The target is a carboxypeptidase regulatory-like domain-containing protein from Planctomycetia, and the sequence used may represent just one domain of it.

Target sequence: MMKHQIARVLVLVSIAGTCLSTASCQKTDPNRKETIPVCGEVYVDGQPAAMLQIQCHPVEGMDTQQPTITQAVTDQEGKFQLATYEAGDGAPVGEYKLTFVWQNFSAVAASYSGPDKLKKRYADPGKSPFPLRVEKGKQVDLGRIELSTK

The site combined strand residues of the target, including Q53, Q71, V73 and A110 to Y112, with loops that included N31, M62 to I69 and A83 to A87. All structures and binding effects here came from modelling, and experiments might show something different.

The binder began as this 86-residue miniprotein: SREELFERLKERIKKELKENGLDKFVSEEFIDEFVEKILSYGINSEKSANRLIKQFFRHAESGAPATLQLPDGSKFVLKDGKLYFQ

The two are predicted to dock like this:
């Protein structure tokens, strides 16, 4: 059994246990931020880019009271859904810059390695031209994001 | 004191990871760096620290990148089933 599969099961059980740990009909953990679904797809040089890493960087900096990490990886068709606490649950309300990194995935090491195929062109949040504004009650479809290796 | 807070957060994170079977994916050095970083961001509650580390592992489990970039540009990298600070 792969270590990642064991960790996935334990993490899912812990998250589910957190959501179900009360004896009341309470919603999930009250200290979780509300998240808004965000989806899109990524193309590189006109082709869908699989296993491409997307990260959200809050413009105002990390919330020190309720810190969150929001990111996604594209599927085989270049599609993604941002996740924060659970798969596809989206991002908290706020303003972000998106970064994109595209490394080779090594099945043997179960990790990404090697150079960014985008040559770090989209990896610096301080220079990112890709904003994301998330507002309460307004799901976001970023559509097709066009990136270039050139 | 800051030193007492550092040790308290470190011990709490280690306990949380062990209770969830995740301690084998991190080194002591990673936990030291993680706690130092979150303190530098002003995150000083055990609850917030534990939620943040668990979010990182959820992203790693989903087959997502082995890299988590922090707001200051530093990265945590998953390699060979273990986390490193890059």
């Amino acid at each position: 059994m792969m270590k990642h599969q064991i960790a996935r099961v334990l993490v899912l059980v812990s998250i589910a246990g957190t959501c179900l740990s009360t004896a009341s009909c309470q919603k999930t953990d009250p200290n979780r931020k509300e998240t808004i679904p965000v989806c899109g797809e990524v193309y590189v040089d006109g082709q869908p880019a699989a296993m491409l890493q997307i990260q959200c960087h809050p413009v105002e900096g990390m919330d020190t009271q309720q810190p969150t990490i929001t990111q996604a990886v594209t599927d085989q068709e270049g599609k993604f859904q941002l996740a924060t606490y659970e798969a596809g649950d989206g991002a908290p309300v706020g303003e972000y810059k998106l970064t994109f990194v595209w490394q080779n995935f090594s099945a043997v090491a179960a990790s990404y390695s090697g150079p960014d195929k985008l040559k770090k062109r989209y990896a610096d949040p301080g220079k990112s031209p890709f904003p994301l504004r998330v507002e309460k009650g307004k799901q976001v479809d970023l559509g097709r994001i066009e990136l270039s290796t050139k | 004191s800051r030193e007492e807070l550092f040790e308290r957060l470190k011990e709490r994170i280690k306990k949380e990871l062990k209770e969830n079977g995740l301690d084998k994916f991190v080194s002591e050095e990673f936990i030291d760096e993680f706690v130092e970083k979150i303190l530098s961001y002003g995150i000083n509650s055990e609850k917030s620290a534990n939620r943040l580390i668990k979010q990182f592992f959820r992203h790693a489990e989903s087959g997502a990148p082995a890299t988590l970039q922090l707001p200051d540009g530093s990265k945590f990298v998953l390699k060979d089933g273990k986390l490193y600070f890059q």

Each mutant was built from the working design, the best one up to that point, and compared with it. Replacements always refer to the binder.

The first mutant, Q55->R + R58->L, changed helix 3. The starting design could not be placed reliably on the target, so neither original residue had known partners. The mutant underperformed in silico. Its own placement was just as uncertain, leaving no contacts to explain why.

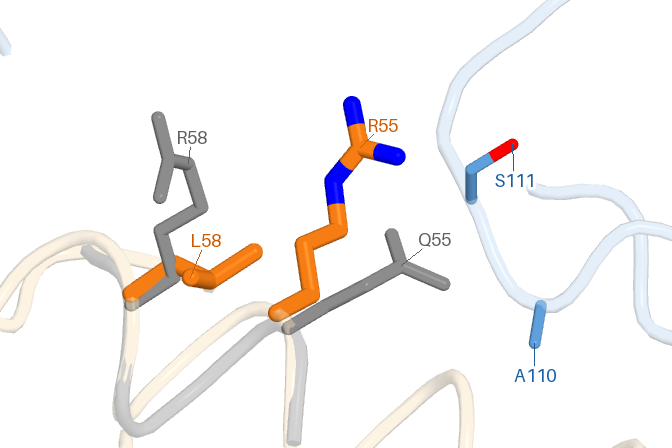
Q55->R + R58->L near target A110 and S111, with the designs superimposed, old side chains in gray, new ones in orange and target residues in blue. The close-ups each come from a single predicted structure, whose polar contacts are dashed; a bond that most other predictions lack is treated as absent in the text.

I43->T + R51->Y + L78->S altered a loop, helix 3 and strand 2, at positions with no established contacts. Predicted binding was weaker, and no dependable pose emerged. Making two hydrophobic residues polar may have loosened the binder's own packing, though the replacements were not tested separately.

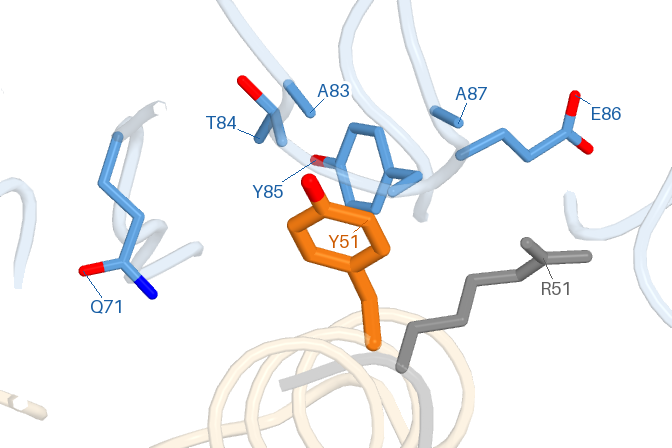
R51->Y near target Q71 and A83 to A87, with the designs superimposed.

Q69->E put a negative charge on strand 1, in place of a glutamine whose partners were unknown. This was predicted to diminish binding. The glutamate could not be located against the target either, so the cause remained open.

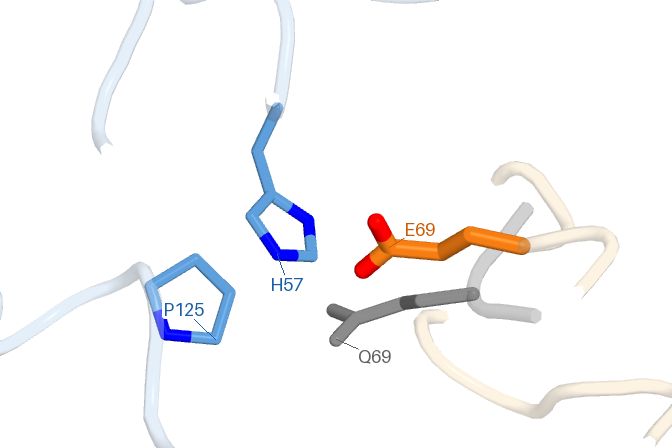
Q69->E near target H57 and P125, with the designs superimposed.

In L52->A + R58->K, two helix 3 residues without assigned contacts were shortened, with the positive charge at 58 retained. The pair underperformed in silico and gave no trustworthy pose. Alanine offers much less hydrophobic surface than leucine, which may have contributed.

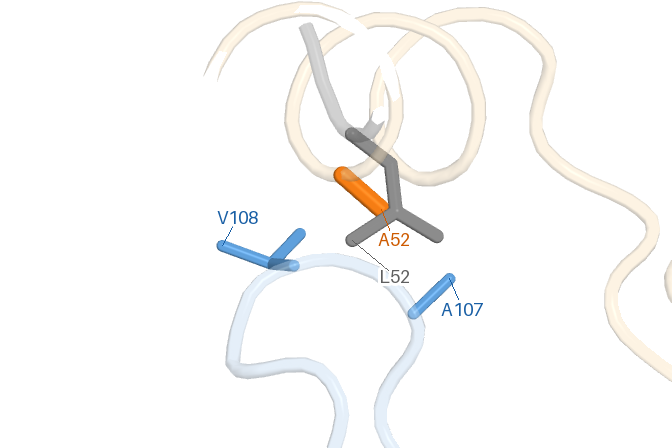
L52->A near target A107 and V108, with the designs superimposed.

Y41->D + E61->Y removed an aromatic ring from helix 2 and added one to helix 3, again where contacts were undefined. Predicted binding weakened. The complex stayed unresolved and offered no structural explanation.

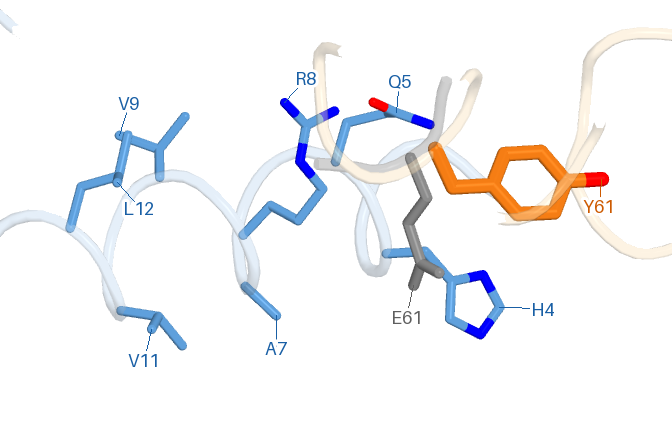
E61->Y near target H4, Q5, R8 and L12.

P65->S + P71->N + L78->I exchanged two loop prolines and a strand 2 leucine, none with known target partners. The combination was predicted to diminish binding, and docking remained uncertain. Losing the prolines could have made the loops more flexible.

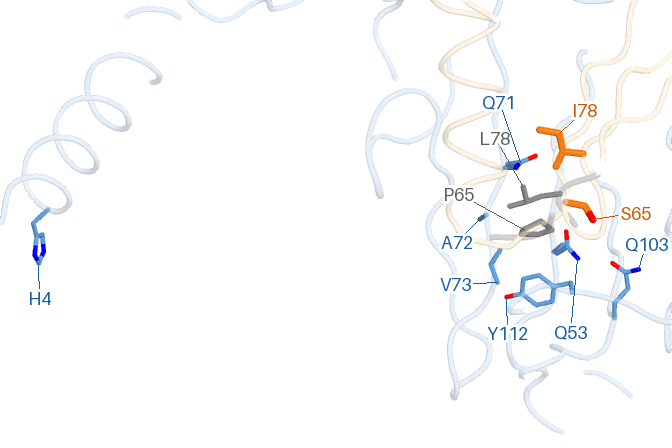
P65->S + L78->I near target Q53, Q71, V73, Q103 and Y112.

Q55->E swapped the helix 3 amide, still without defined contacts, for an acid of similar shape. It underperformed in silico, with no reliable pose. Glutamate cannot donate hydrogen bonds as glutamine does, but nothing confirmed this as the cause.

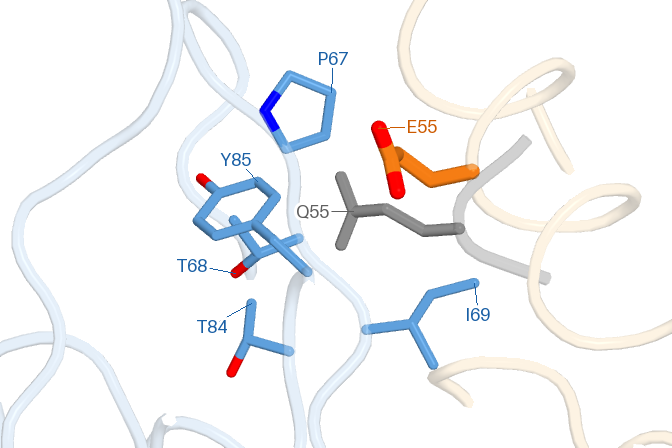
Q55->E near target P67, T68, I69, T84 and Y85.

I43->G removed the side chain of a loop isoleucine whose partners had not been established. Predicted binding was weaker and the placement still doubtful. Like the earlier threonine mutant, it gave up hydrophobic bulk here, a possible shared cause.

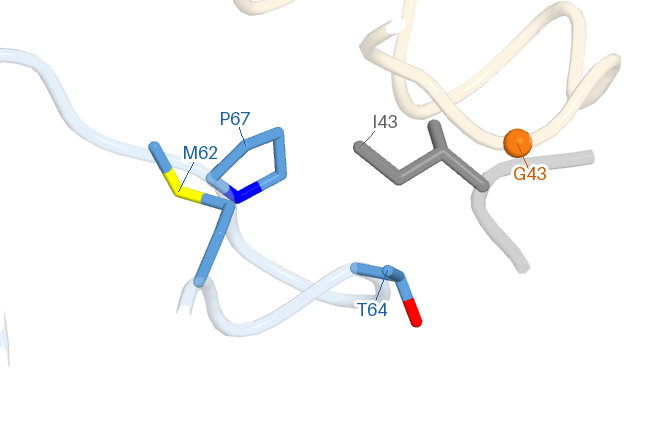
I43->G near target M62, T64 and P67.

H59->R replaced a helix 3 histidine, also without assigned contacts, with a longer, positively charged residue. This was predicted to boost binding greatly, and the mutant became the working design. The binder now had a well-defined pose. R59 lay against target A83, T84 and Y85 and hydrogen-bonded to the backbone of A83, while its own main chain bonded to that of target Y85. Arginine's reach and its ability to donate hydrogen bonds probably let it anchor the helix to this loop.

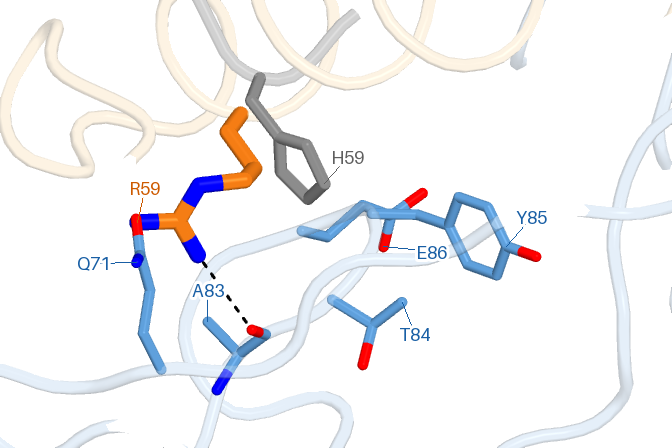
H59->R near target Q71 and A83 to E86, with the designs superimposed.

The next mutant was L52->H + E61->F + D80->F. L52 had rested against target P67 and I69, whereas E61 in helix 3 and D80 in a loop had no persistent contacts. It underperformed by a wide margin in silico, and the defined pose was lost. A polar histidine may have suited the hydrophobic patch poorly, though exchanging two acids for phenylalanines could also have been responsible.

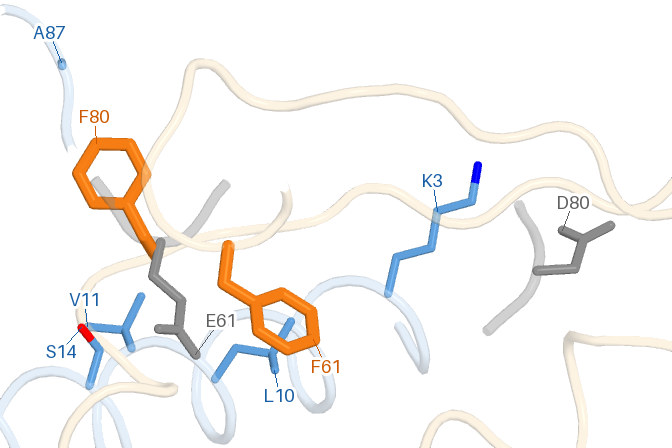
E61->F + D80->F near target K3, L10, V11, S14 and A87, with the designs superimposed.

K24->W + S62->K changed a loop lysine with no lasting target contact and a helix 3 serine that touched target E86 and hydrogen-bonded to the backbone of A87. Predicted binding was much weaker, and the binder could no longer be placed reliably. Although target E86 might seem to invite a positive charge, lysine probably could not reproduce serine's short-range backbone bond. The tryptophan's share was unknown.

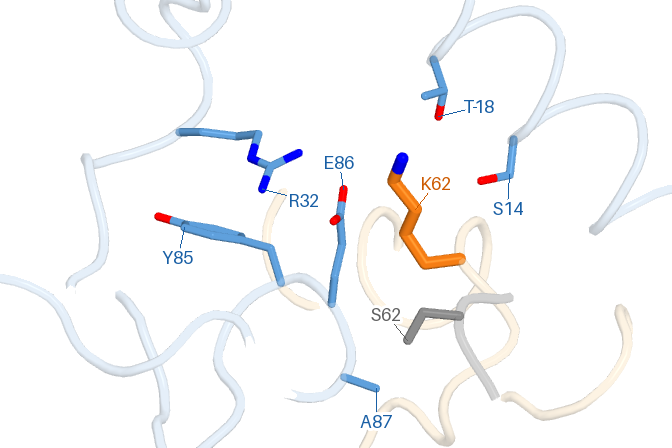
S62->K near target R32, Y85, E86 and A87, with the designs superimposed.

E33->K + P65->I involved a helix 2 residue and a loop residue, neither in steady contact with the target. The mutant outperformed the working design in silico and took its place. K33 stayed clear of the target, while I65 met target V73, a natural hydrophobic pairing. The pose also shifted. Binder Y41 reached target I69, L52 reached target T68, and Q55 gained a hydrogen bond to the backbone of target P67. In exchange, binder R51 lost its packing against target P67, and Q55 lost its packing against target I69 and its bond to the T84 backbone. The isoleucine was a plausible contributor, but its effect was not isolated.

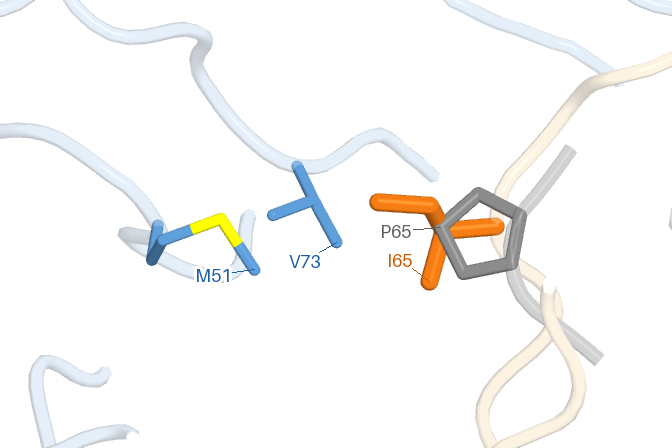
P65->I near target M51 and V73.

F25->E + R51->N + Q86->V followed. F25, in a loop, had no regular target partner; R51 only grazed target N31 and Q65 to P67; and Q86, on strand 3, hydrogen-bonded to target S111. Predicted binding was stronger, so these replacements were carried forward. E25 remained out of contact, N51 settled against target N31, and V86 leaned on target Y112, while binder K75 lost its packing against target Q53. A compact amide and a hydrophobic valine may each have fitted their neighbours better, but the gain could only be assigned to the set.

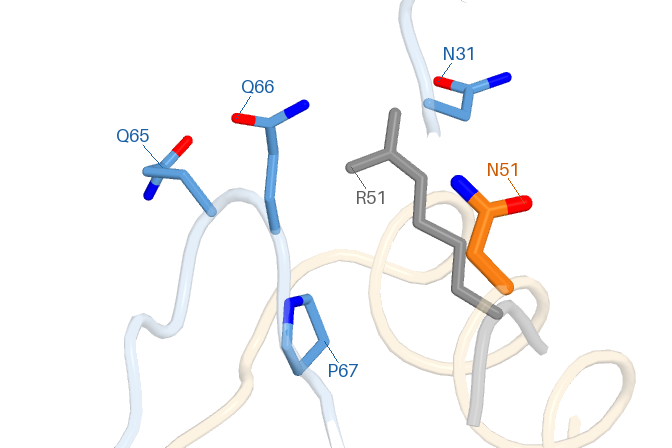
R51->N near target N31, Q65, Q66 and P67.

Y41->K + N51->Q + R59->A changed three interface residues. Y41 had covered target M62 and I69, and N51 had touched target N31. R59 by now lay among target I69, Q71 and A83 to Y85, hydrogen-bonding to Q71 and to the backbones of I69 and T84. The mutant was predicted to diminish binding sharply and had no reliable pose. Losing the arginine was the likeliest cause, given its earlier effect alone, but placing lysine against a hydrophobic patch may have added to it.

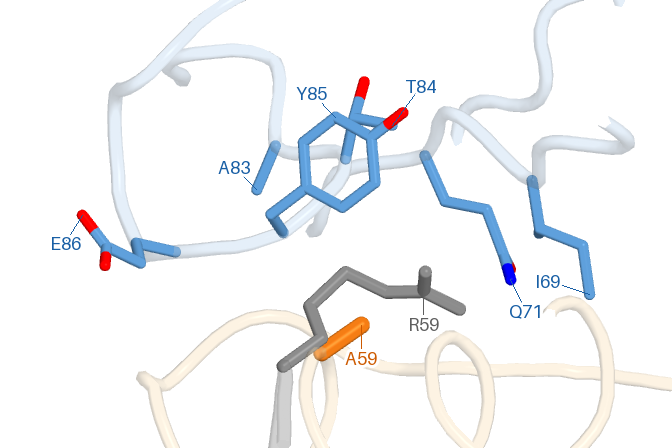
R59->A near target I69, Q71 and A83 to E86.

L52->I substituted an isomer for the leucine that sat against target P67, T68 and I69. It underperformed in silico. Isoleucine kept the same partners, and binder K75 and Y84 gained packing against target Q53 and F105, respectively. However, binder I43 lost contact with target T64, N51 with target N31, and Q55 with target T84. Branching closer to the backbone may have changed how helix 3 was seated. Together with the alanine and histidine mutants, this suggested a preference for leucine's shape as well as its hydrophobicity.

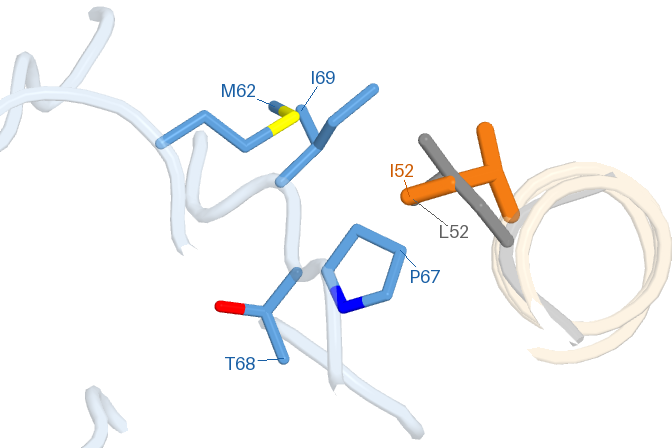
L52->I near target M62, P67, T68 and I69.

K47->E + S48->G altered the start of helix 3. K47 had only brushed target N31, while S48 touched target P67 and hydrogen-bonded to the backbones of T64 and Q65. Predicted binding was weaker. E47 was as marginal as the lysine, and G48 lost the hydrogen bonds and scarcely reached target P67. Binder I43 and R59 also lost packing against target T64 and Q71, respectively. The missing serine hydroxyl was the simplest explanation, though the charge reversal could have mattered.

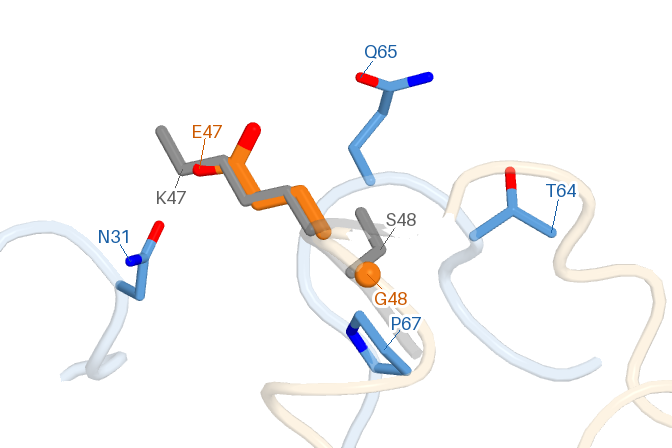
K47->E + S48->G near target N31, T64, Q65 and P67.

R58->F put an aromatic ring in place of a helix 3 arginine that made only glancing contact with target Y85. It was predicted to diminish binding substantially. The ring did lie against target Y85 and E86, but binder R59 lost its hydrogen bond to target Q71, and I43 and Q55 lost packing against target T64 and T84, respectively. The added contact may have drawn the helix away from more useful ones. Earlier mutants carrying leucine or lysine here had also underperformed in silico, although alongside other replacements.

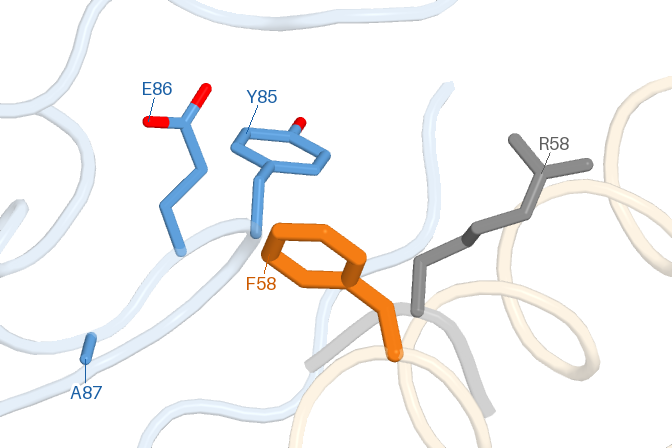
R58->F near target Y85, E86 and A87.

A64->E introduced a longer, charged side chain where a loop alanine had nestled against target A87. Predicted binding was far weaker, and no dependable pose remained. Glutamate probably lacked room in this close contact, and it may also have been repelled by target E86.

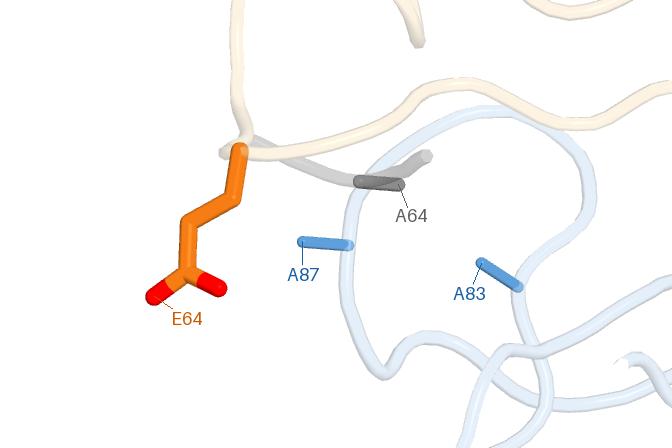
A64->E near target A83 and A87, with the designs superimposed.

The best design overall carried F25->E + E33->K + R51->N + H59->R + P65->I + Q86->V. It greatly outperformed the starting design in silico and had a well-defined predicted interface.

Final sequence: SREELFERLKERIKKELKENGLDKEVSEEFIDKFVEKILSYGINSEKSANNLIKQFFRRAESGAIATLQLPDGSKFVLKDGKLYFV

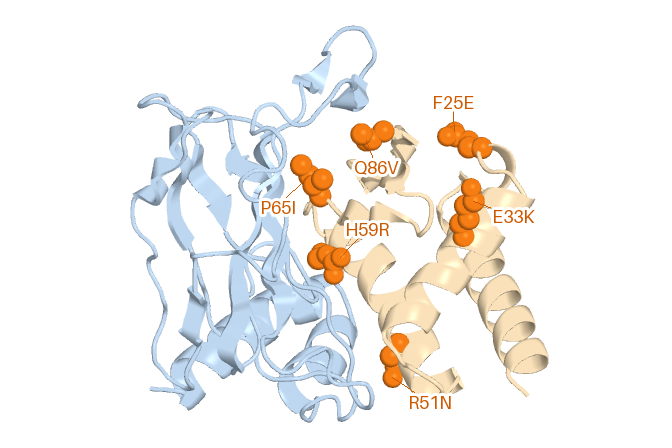
The final complex, with the target in pale blue, the binder in pale orange and side chains that differ from the start as orange spheres.

The predictions favored a binder whose helix 3 hydrogen-bonded to the backbone of the target's loops. Arginine at 59 had the clearest support, bridging target I69, Q71 and A83 to Y85. Binder S48 and S62 supplied small hydroxyl side chains for the backbones of target T64 and Q65 and of target A87, respectively, while binder Q55 bonded to the backbones of target P67 and I69. The hydrophobic stretch from target M62 to I69 was best met by leucine at 52, flanked by binder Y41 and I43, and target A87 by a small alanine at 64.

At the edges, the favored design placed N51 against target N31, I65 against target V73 and V86 against target Y112, although each arrived with other replacements. Binder V77 and Y84 completed the cover of target A110 to Y112, and binder T67 and K75 hydrogen-bonded to target Q71 and Q53, respectively; these four were never varied. The predictions disfavored phenylalanine at 58, glutamate at 64 and even isoleucine at 52 and, less certainly because other positions changed too, giving up R59 or either serine.